A single arginine supplies the only positive charge on a surface otherwise dotted with glutamates, threonines, alanines and leucines. That surface, made of helices and nearby loops, belongs to our target, the small subunit of exodeoxyribonuclease 7 from Burkholderiales.

The target sequence: MASTPLPQDFETALAELETLVQAMENGSLPLEQSLAAYRRGVELTRVCQDRLSEAEQQVKVLEGELLRPMQAGALDEE

The binder is a nanobody of 113 residues, which starts out as: QVQLQESGGGLVQPGGSLRLSCAASGTILSSYAPGWYRQAPGKERELVASIVSPDFILYAESVEGRFTISRDNVKNTLYLQMNSLKPEDTAMYYCRDHYTKSWGQGTQVTVSS

Predicted starting complex, target first:
């Protein structure tokens, strides 16, 4: 049952995570379901963090291209 | 705008059954964790059941074994089959999926003892 592959896109992972958090906060889940929800929530949090880190990295590369036009290797000087 | 419409509520005797339906207007009901919630007077809204993903379904302890959530992707409809109803199941029932981010008007379920 709990072997479902994790979503890899941010929006789906966030939607599942928000539902799990609400269930753990507002509902009275059976113990085994609470533990399964917690475990899945940890995994979903990591997916969300990875997607945000990737987006942040892409923004930094773009900013570097805008700040240092026509120069290669500037990111490596430090 | 996508709106969810709940139906199927009513007055039943204890031990009875009802099937609630939730239809999305205009588009396919999202796969973003659709679910049923309920709110009794003076209480906070609580989860009843959710299809978090196709193989990861949650039920509140108070309804486990009595209620079954299901989804018909062809009809774009979410269902809640409620069996062995009890007076404590009396509440306004709402469906929600994360994509719509809003609650509908709900459908009243009343189980009179």
């Amino acid at each position: 049952m709990a072997s479902t592959p994790l979503p890899q896109d941010f929006e789906t992972a966030l939607a599942e995570l928000e539902t799990l958090v609400q269930a753990m906060e507002n509902g009275s889940l059976p113990l085994e379901q609470s533990l399964a929800a917690y475990r899945r929530g940890v995994e979903l949090t990591r997916v969300c963090q990875d997607r945000l880190s990737e987006a942040e990295q892409q923004v930094k590369v773009l900013e570097g291209e805008l700040l240092r036009p026509m120069q290669a290797g500037a990111l490596d000087e430090e | 705008q996508v709106q969810l419409q709940e139906s199927g509520g009513g007055l039943v005797q204890p031990g009875g059954s009802l099937r609630l339906s939730c239809a999305a207007s205009g588009t396919i009901l999202s796969s973003y964790a659709p679910g049923w919630y309920r709110q009794a007077p003076g209480k906070e809204r609580e989860l009843v059941a959710s299809i978090v993903s196709p193989d990861f379904i949650l039920y509140a302890e108070s309804v486990e074994g009595r209620f079954t959530i299901s989804r018909d992707n062809v009809k774009n409809t979410l269902y809640l089959q409620m069996n062995s109803l009890k007076p404590e199941d009396t509440a306004m029932y709402y469906c929600r999926d994360h994509y719509t981010k809003s609650w509908g008007q709900g459908t009243q379920v009343t189980v009179s003892s």

Every structure and binding outcome here comes from computation, and none has been measured. Residues are numbered sequentially along each chain, without an antibody numbering scheme. Mutations are always in the binder, and each mutant is built from and compared with the baseline, the best design so far. The first baseline is the starting nanobody, which cannot be placed on the target with any confidence.

With S53N+F56M, both in the CDR2 loop, predicted affinity rises above the baseline. The binder now has a credible pose. Its Asn53 hydrogen-bonds to and rests against target Thr4, while its Met56 lies on target Ala36 and Arg40. Asparagine reaches farther than serine, and flexible methionine may suit the greasy stem of an arginine, though neither mutation can be credited alone. Both carry forward.

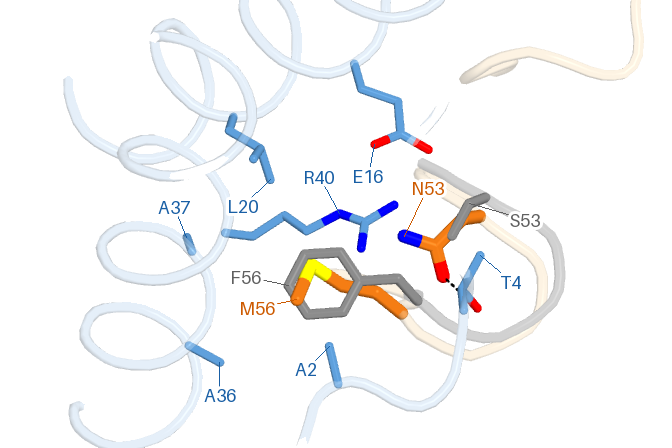
S53N+F56M near target Thr4, Ala36 and Arg40, with old side chains in gray, new ones in orange and target residues in blue. Dashes in these pictures mark polar contacts in a single prediction; some don't hold up in repeat predictions, and the text doesn't count them.

Relative to the baseline, Y32F+M56P is predicted to bind far worse. Tyr32, in CDR1, had been touching target Thr12, and Met56 had been covering target Ala36 and Arg40, but now no reliable pose emerges. Phenylalanine lacks tyrosine's hydroxyl, while proline shortens the side chain and constrains the backbone. Either could be responsible.

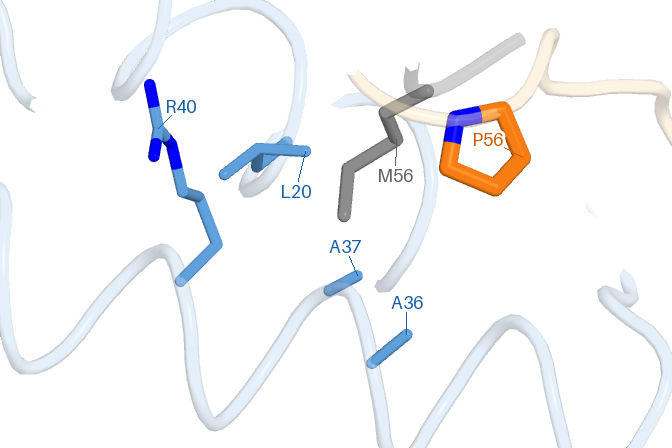
M56P laid onto the earlier pose, beside target Leu20, Ala36, Ala37 and Arg40.

The binder bearing H98F+K101N, both in CDR3, is expected to stick about as well as the baseline. His98 had leaned on target Thr19, whereas Phe98 settles on target Leu14 and Ala15. Asn101 gives up the lysine's salt bridge to target Glu18, and binder Tyr99 loses touch with target Glu11. Gains and losses may cancel, or neither may matter much. The baseline stands.

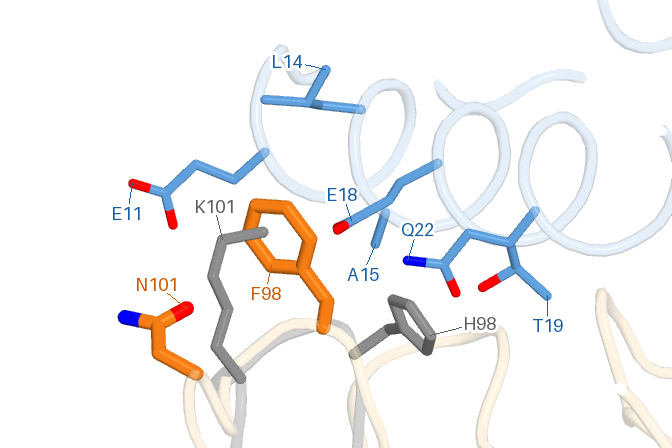
H98F+K101N with target Leu14, Ala15, Glu18 and Thr19.

Under N53S+P54E+M56L, modelled binding is much worse. In the baseline, CDR2 residues Asn53 and Pro54 both meet target Thr4, and Met56 meets target Ala36 and Arg40. The mutant has no dependable pose. It shortens a hydrogen-bonding side chain, swaps a rigid ring for a charge and adds a branch at 56, so the damage cannot be traced to one change.

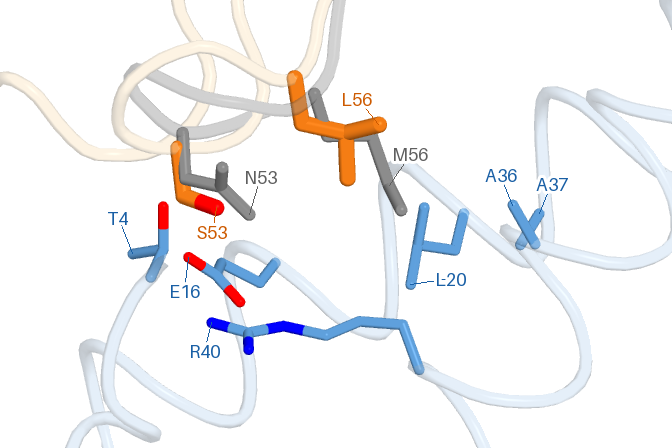
N53S and M56L superimposed on the earlier pose, near target Thr4, Ala36 and Arg40.

Where A33T+H98F+Y99R is made, predicted affinity climbs. In CDR1, Ala33 touched only target Thr19, and the larger Thr33 also reaches target Ala15 and Glu16. Phe98 keeps the histidine's contact with target Thr19 and adds Gln22. Arg99 merely grazes target Thr12 and Ala15, where tyrosine had rested on Glu11 and Thr12. Binder Asn53 also gains a hydrogen bond to target Glu16.

Fuller coverage of this helix may explain the gain, as may a positive charge near its acidic residues. All three mutations join the baseline.

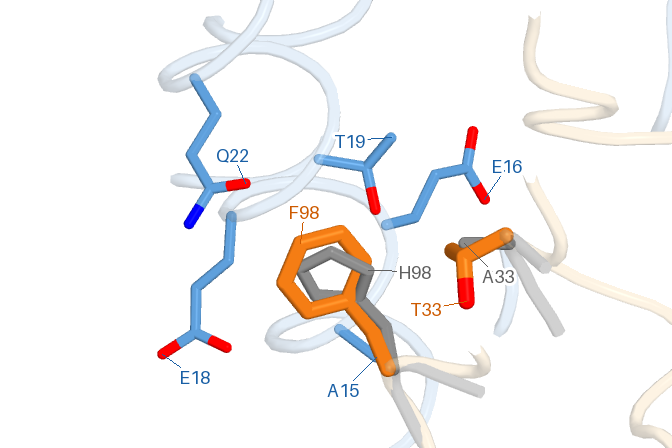
A33T and H98F against target Ala15, Glu16, Thr19 and Gln22.

For P34L+I57L, the computed verdict is favorable. Position 34, in CDR1, makes no lasting target contact before or after, and position 57, in CDR2, only brushes target Gln33 either way. The changes show up elsewhere: binder Tyr32 now rests on target Glu16, and framework Leu47 meets target Gln22 and forms a backbone-to-backbone hydrogen bond with Asn26. Meanwhile, binder Thr33 lets go of target Thr19, and binder Asn53 loses its bond to Glu16.

The mutated residues' own contacts don't explain the gain, though removing a proline could let the binder settle differently. This mutant becomes the baseline.

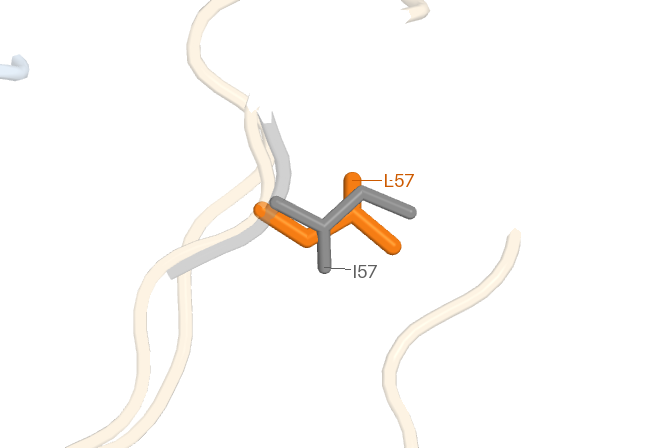
I57L, with no target residue close enough to be drawn.

The Y32N+D55L mutant's predicted affinity sinks far below the baseline. Asn32 fails to hold the tyrosine's contact with target Glu16. In CDR2, Asp55 had hydrogen-bonded to both the backbone and side chain of target Thr4, while Leu55, with no polar group on its side chain, simply rests on target Ser3. Binder Leu47 also leaves target Gln22. Both mutations remove something plausibly useful.

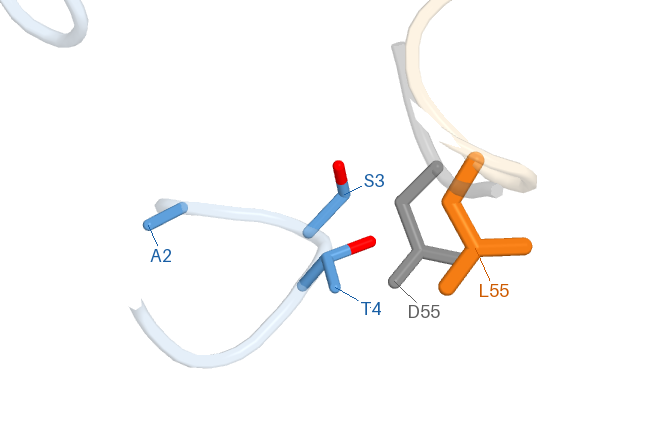
D55L beside target Ala2, Ser3 and Thr4.

Compared with the baseline, N53W+D55Y probably binds far worse. Asn53 and Asp55 both hydrogen-bond to target Thr4, and with aromatic rings in their place the binder cannot be positioned confidently. Tryptophan and tyrosine can form hydrogen bonds too, but their polar atoms sit farther out on bulky rings, which likely fits this spot poorly.

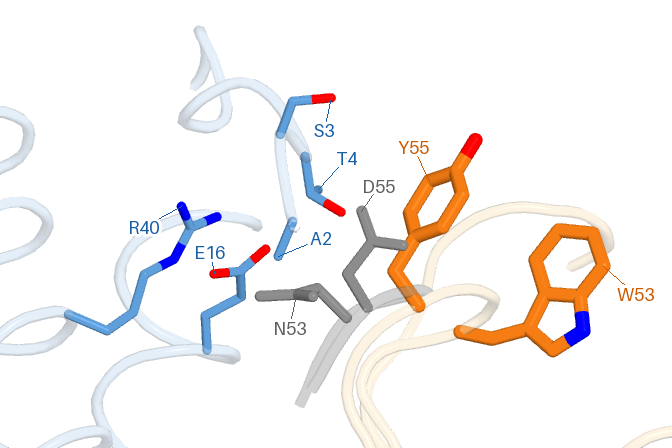
N53W+D55Y laid onto the earlier pose, near target Ser3, Thr4, Glu16 and Arg40.

The binder carrying Y32L is predicted to hold the target far less well than the baseline. Leucine makes no steady contact where tyrosine lay on target Glu16. The losses spread, with binder Thr33 also leaving Glu16 and binder Leu47 losing target Gln22 and Asn26. Binder Arg99 gains only a contact with target Ala15.

This single mutation shows that position 32 matters in its own right. Hydrophobicity alone seems insufficient, and tyrosine's ring, its hydroxyl or both may help seat the binder.

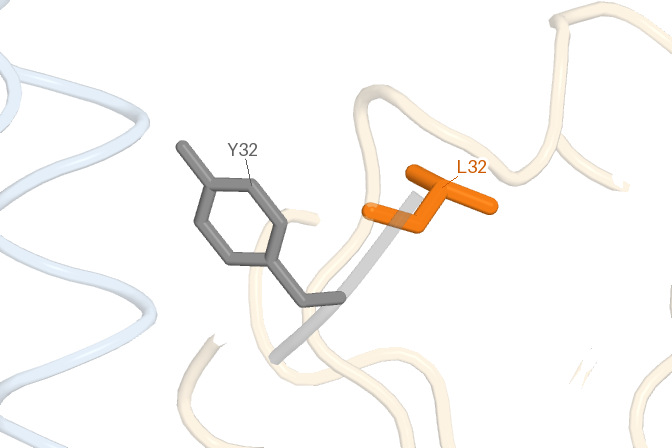
Y32L with the old binder laid onto the new pose, where no target residue is near enough to be drawn.

Under T33A+N53T, predicted binding is essentially unaffected. Ala33 keeps target Ala15 but drops Glu16. Thr53 hydrogen-bonds to and rests on target Thr4 just as asparagine did, although binder Asp55 no longer nestles against that residue. A compact polar side chain apparently can stand in at 53. Neither mutation is kept.

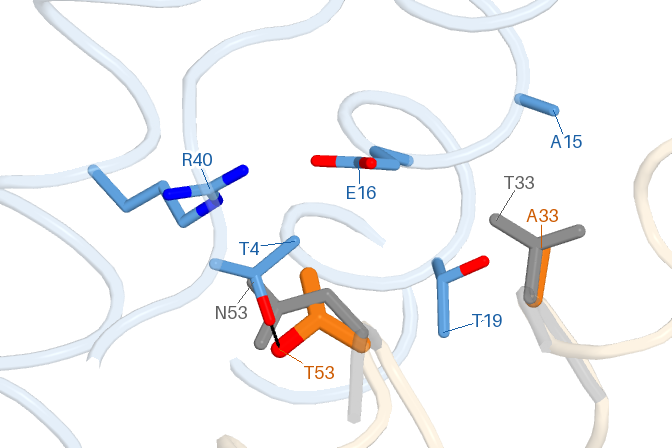
T33A+N53T with target Thr4, Ala15, Glu16 and Thr19.

With M56F+R99Y, expected affinity drops steeply. Phe56 adds target Leu20 and Ala37 to the methionine's Ala36 and Arg40. Tyr99 trades the arginine's hydrogen bond to target Thr12 for contact with Glu11, Thr12 and Ala15. Elsewhere, binder Thr33 regains target Thr19 and binder Asn53 bonds to Glu16, but Tyr32 and Thr33 both come off Glu16, and binder Leu47 loses its backbone bond to target Asn26.

Both restored rings touch more of the target, yet the design fares worse. Their bulk may push the rest of the interface out of position.

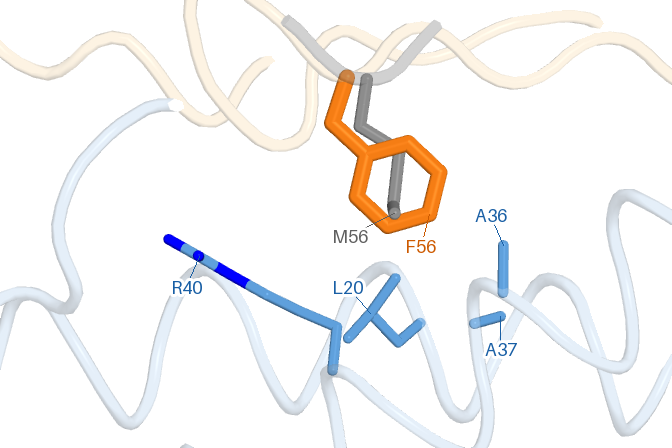
M56F among target Leu20, Ala36, Ala37 and Arg40.

Looking at P54A+M56L, the predicted verdict is unfavorable. Ala54 loses the proline's faint touch on target Thr4. Leu56 keeps target Arg40 but misses Ala36, while binder Leu58 picks up target Ala23. Branched leucine may span this patch less well than methionine, or CDR2 may miss the proline's stiffness. The baseline is unchanged.

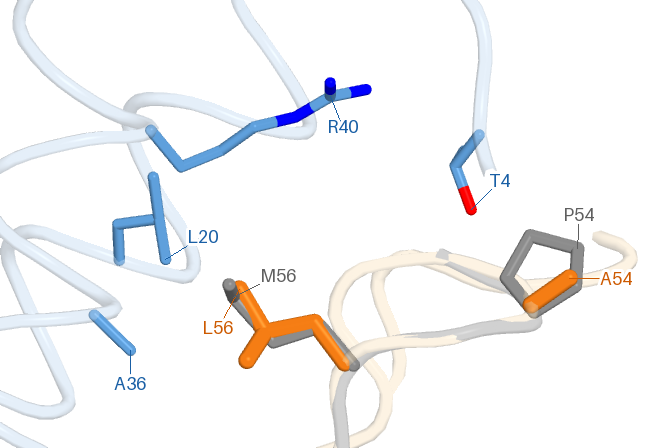
P54A+M56L near target Thr4, Leu20, Ala36 and Arg40.

The D55I mutant's computed affinity falls well below the baseline, by a wide margin. No trustworthy pose survives this one change. Isoleucine's side chain cannot replace the aspartate's hydrogen bonds to target Thr4, which suggests that they anchor the binder. That reading also fits the earlier mutants with leucine or tyrosine here.

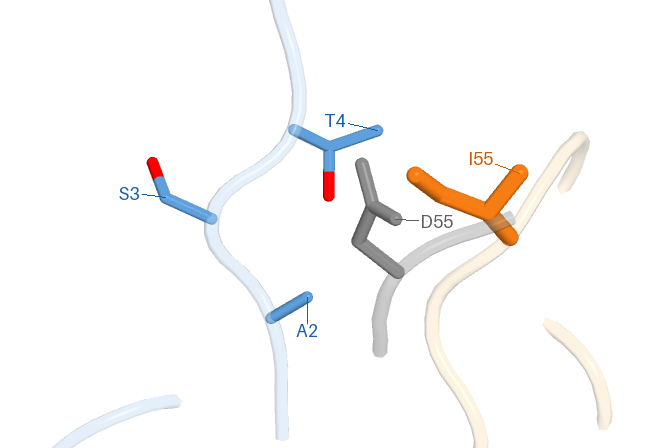
D55I next to target Ala2, Ser3 and Thr4.

Against the baseline, T33N+P54A+R99E is predicted to bind much worse. Asn33 shifts from target Ala15 and Glu16 to Thr19, and Ala54 has no steady contact. Glu99 only skims target Ala15, lacking the arginine's bond to Thr12. Binder Val52 and Asn53 gain contact with target Thr19 and Glu16, respectively, but Asn53 loses its hydrogen bond to Thr4. Binder Tyr32 and Leu47 also leave target Glu16 and Gln22.

A negative charge at 99 may be unwelcome near target Asp9 and Glu11, though P54A has also appeared in a weaker mutant before.

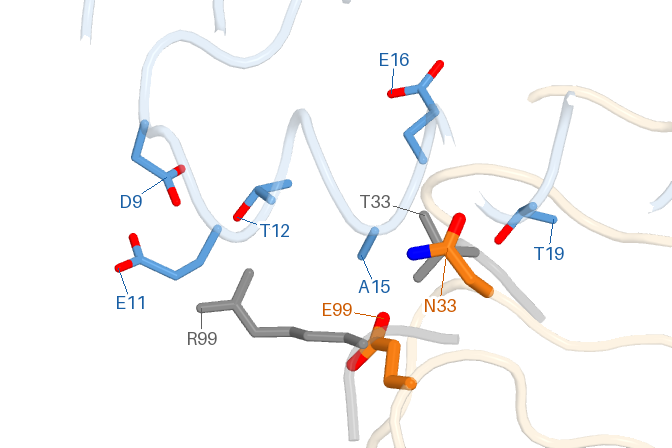
T33N and R99E with target Asp9, Glu11, Thr12, Ala15 and Thr19.

The binder with T33N alone probably sticks about as well as the baseline. Asn33 keeps target Ala15 and exchanges contact with Glu16 for a hydrogen bond to Thr19. Binder Asn53 bonds to target Glu16 as Tyr32 leaves it, and binder Leu47 moves from target Gln22 to Gly27. The mutation is not kept, but its neutrality points to P54A, R99E or the combination as the previous mutant's problem.

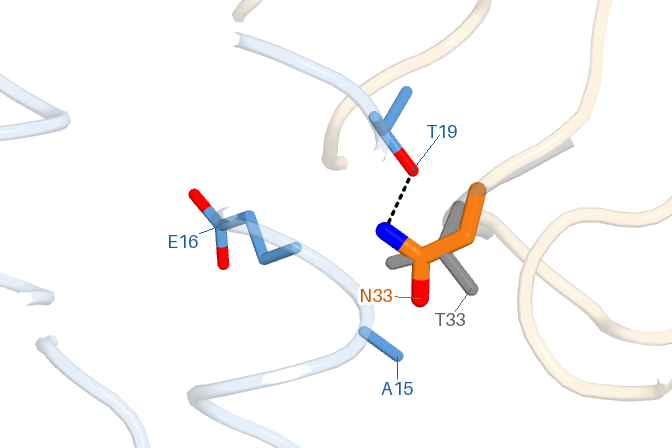
T33N facing target Ala15, Glu16 and Thr19.

Under S50H+N53E, modelled binding is far worse. Ser50, in CDR2, had only lightly touched target Thr19 and Ala23, and Asn53 had bonded to target Thr4. Now no convincing pose is found. Histidine may crowd the helix, and glutamate may be repelled by target Glu16, but the two effects cannot be separated.

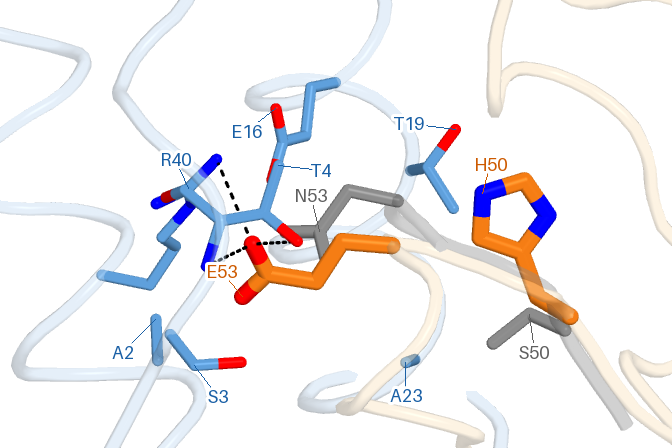
S50H+N53E superimposed on the earlier pose, near target Thr4, Glu16, Thr19 and Ala23.

Where K101N is made alone, predicted affinity climbs. Lys101 had formed a salt bridge with target Glu18, and Asn101 has no stable target contact, so the contacts don't explain the gain. Binder Arg96 pairs with Glu18 in the resulting model, which may make the lysine dispensable. The same mutation was part of a neutral pair earlier, so its value may depend on its surroundings. It is kept.

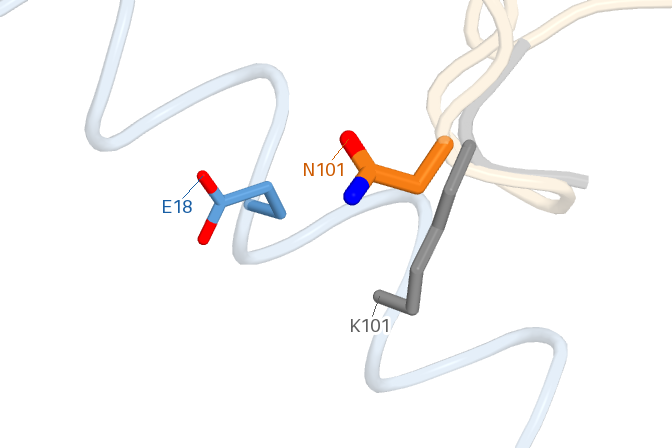
K101N and target Glu18.

That makes A33T+P34L+S53N+F56M+I57L+H98F+Y99R+K101N the best design overall. It is predicted to bind far better than the start, with an interface modelled at moderate confidence.

Its sequence: QVQLQESGGGLVQPGGSLRLSCAASGTILSSYTLGWYRQAPGKERELVASIVNPDMLLYAESVEGRFTISRDNVKNTLYLQMNSLKPEDTAMYYCRDFRTNSWGQGTQVTVSS

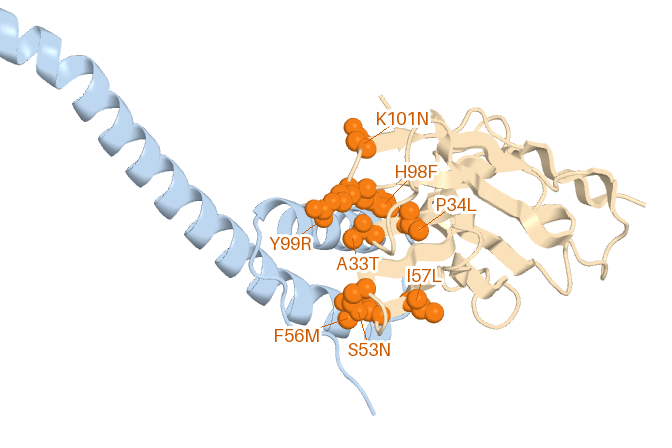
The final complex, with the target in pale blue, the binder in pale orange and side chains that differ from the start as orange spheres.

So what does this target want? The predictions favor compact polar side chains around its Thr4: aspartate at binder position 55, and asparagine or threonine at 53. They also favor tyrosine at 32, lying against target Glu16. Positions 55 and 32 have the clearest evidence, since a single mutation at either sharply weakens predicted binding.

From combined mutations, the predictions lean toward proline at binder position 54, methionine at 56 across target Ala36 and Arg40, phenylalanine at 98 against target Glu18, Thr19 and Gln22, and arginine at 99 bonding to target Thr12. Position 33 accepts threonine, alanine or asparagine. Leucines at 34 and 57 and asparagine at 101 are favored despite little or no direct contact. The framework contributes too, with Tyr37 and Leu47 on target Gln22, and backbone bonds from Leu47 to target Asn26 and from Glu61 to target Ser28.

Above all, the predictions argue against hydrophobic replacements for Asp55 and against giving up Tyr32. More tentatively, they discourage bulky rings at 53 and 56, and glutamate at 53, 54 or 99. On this target, a side chain that adds contacts is only expected to help if the rest of the interface stays in place.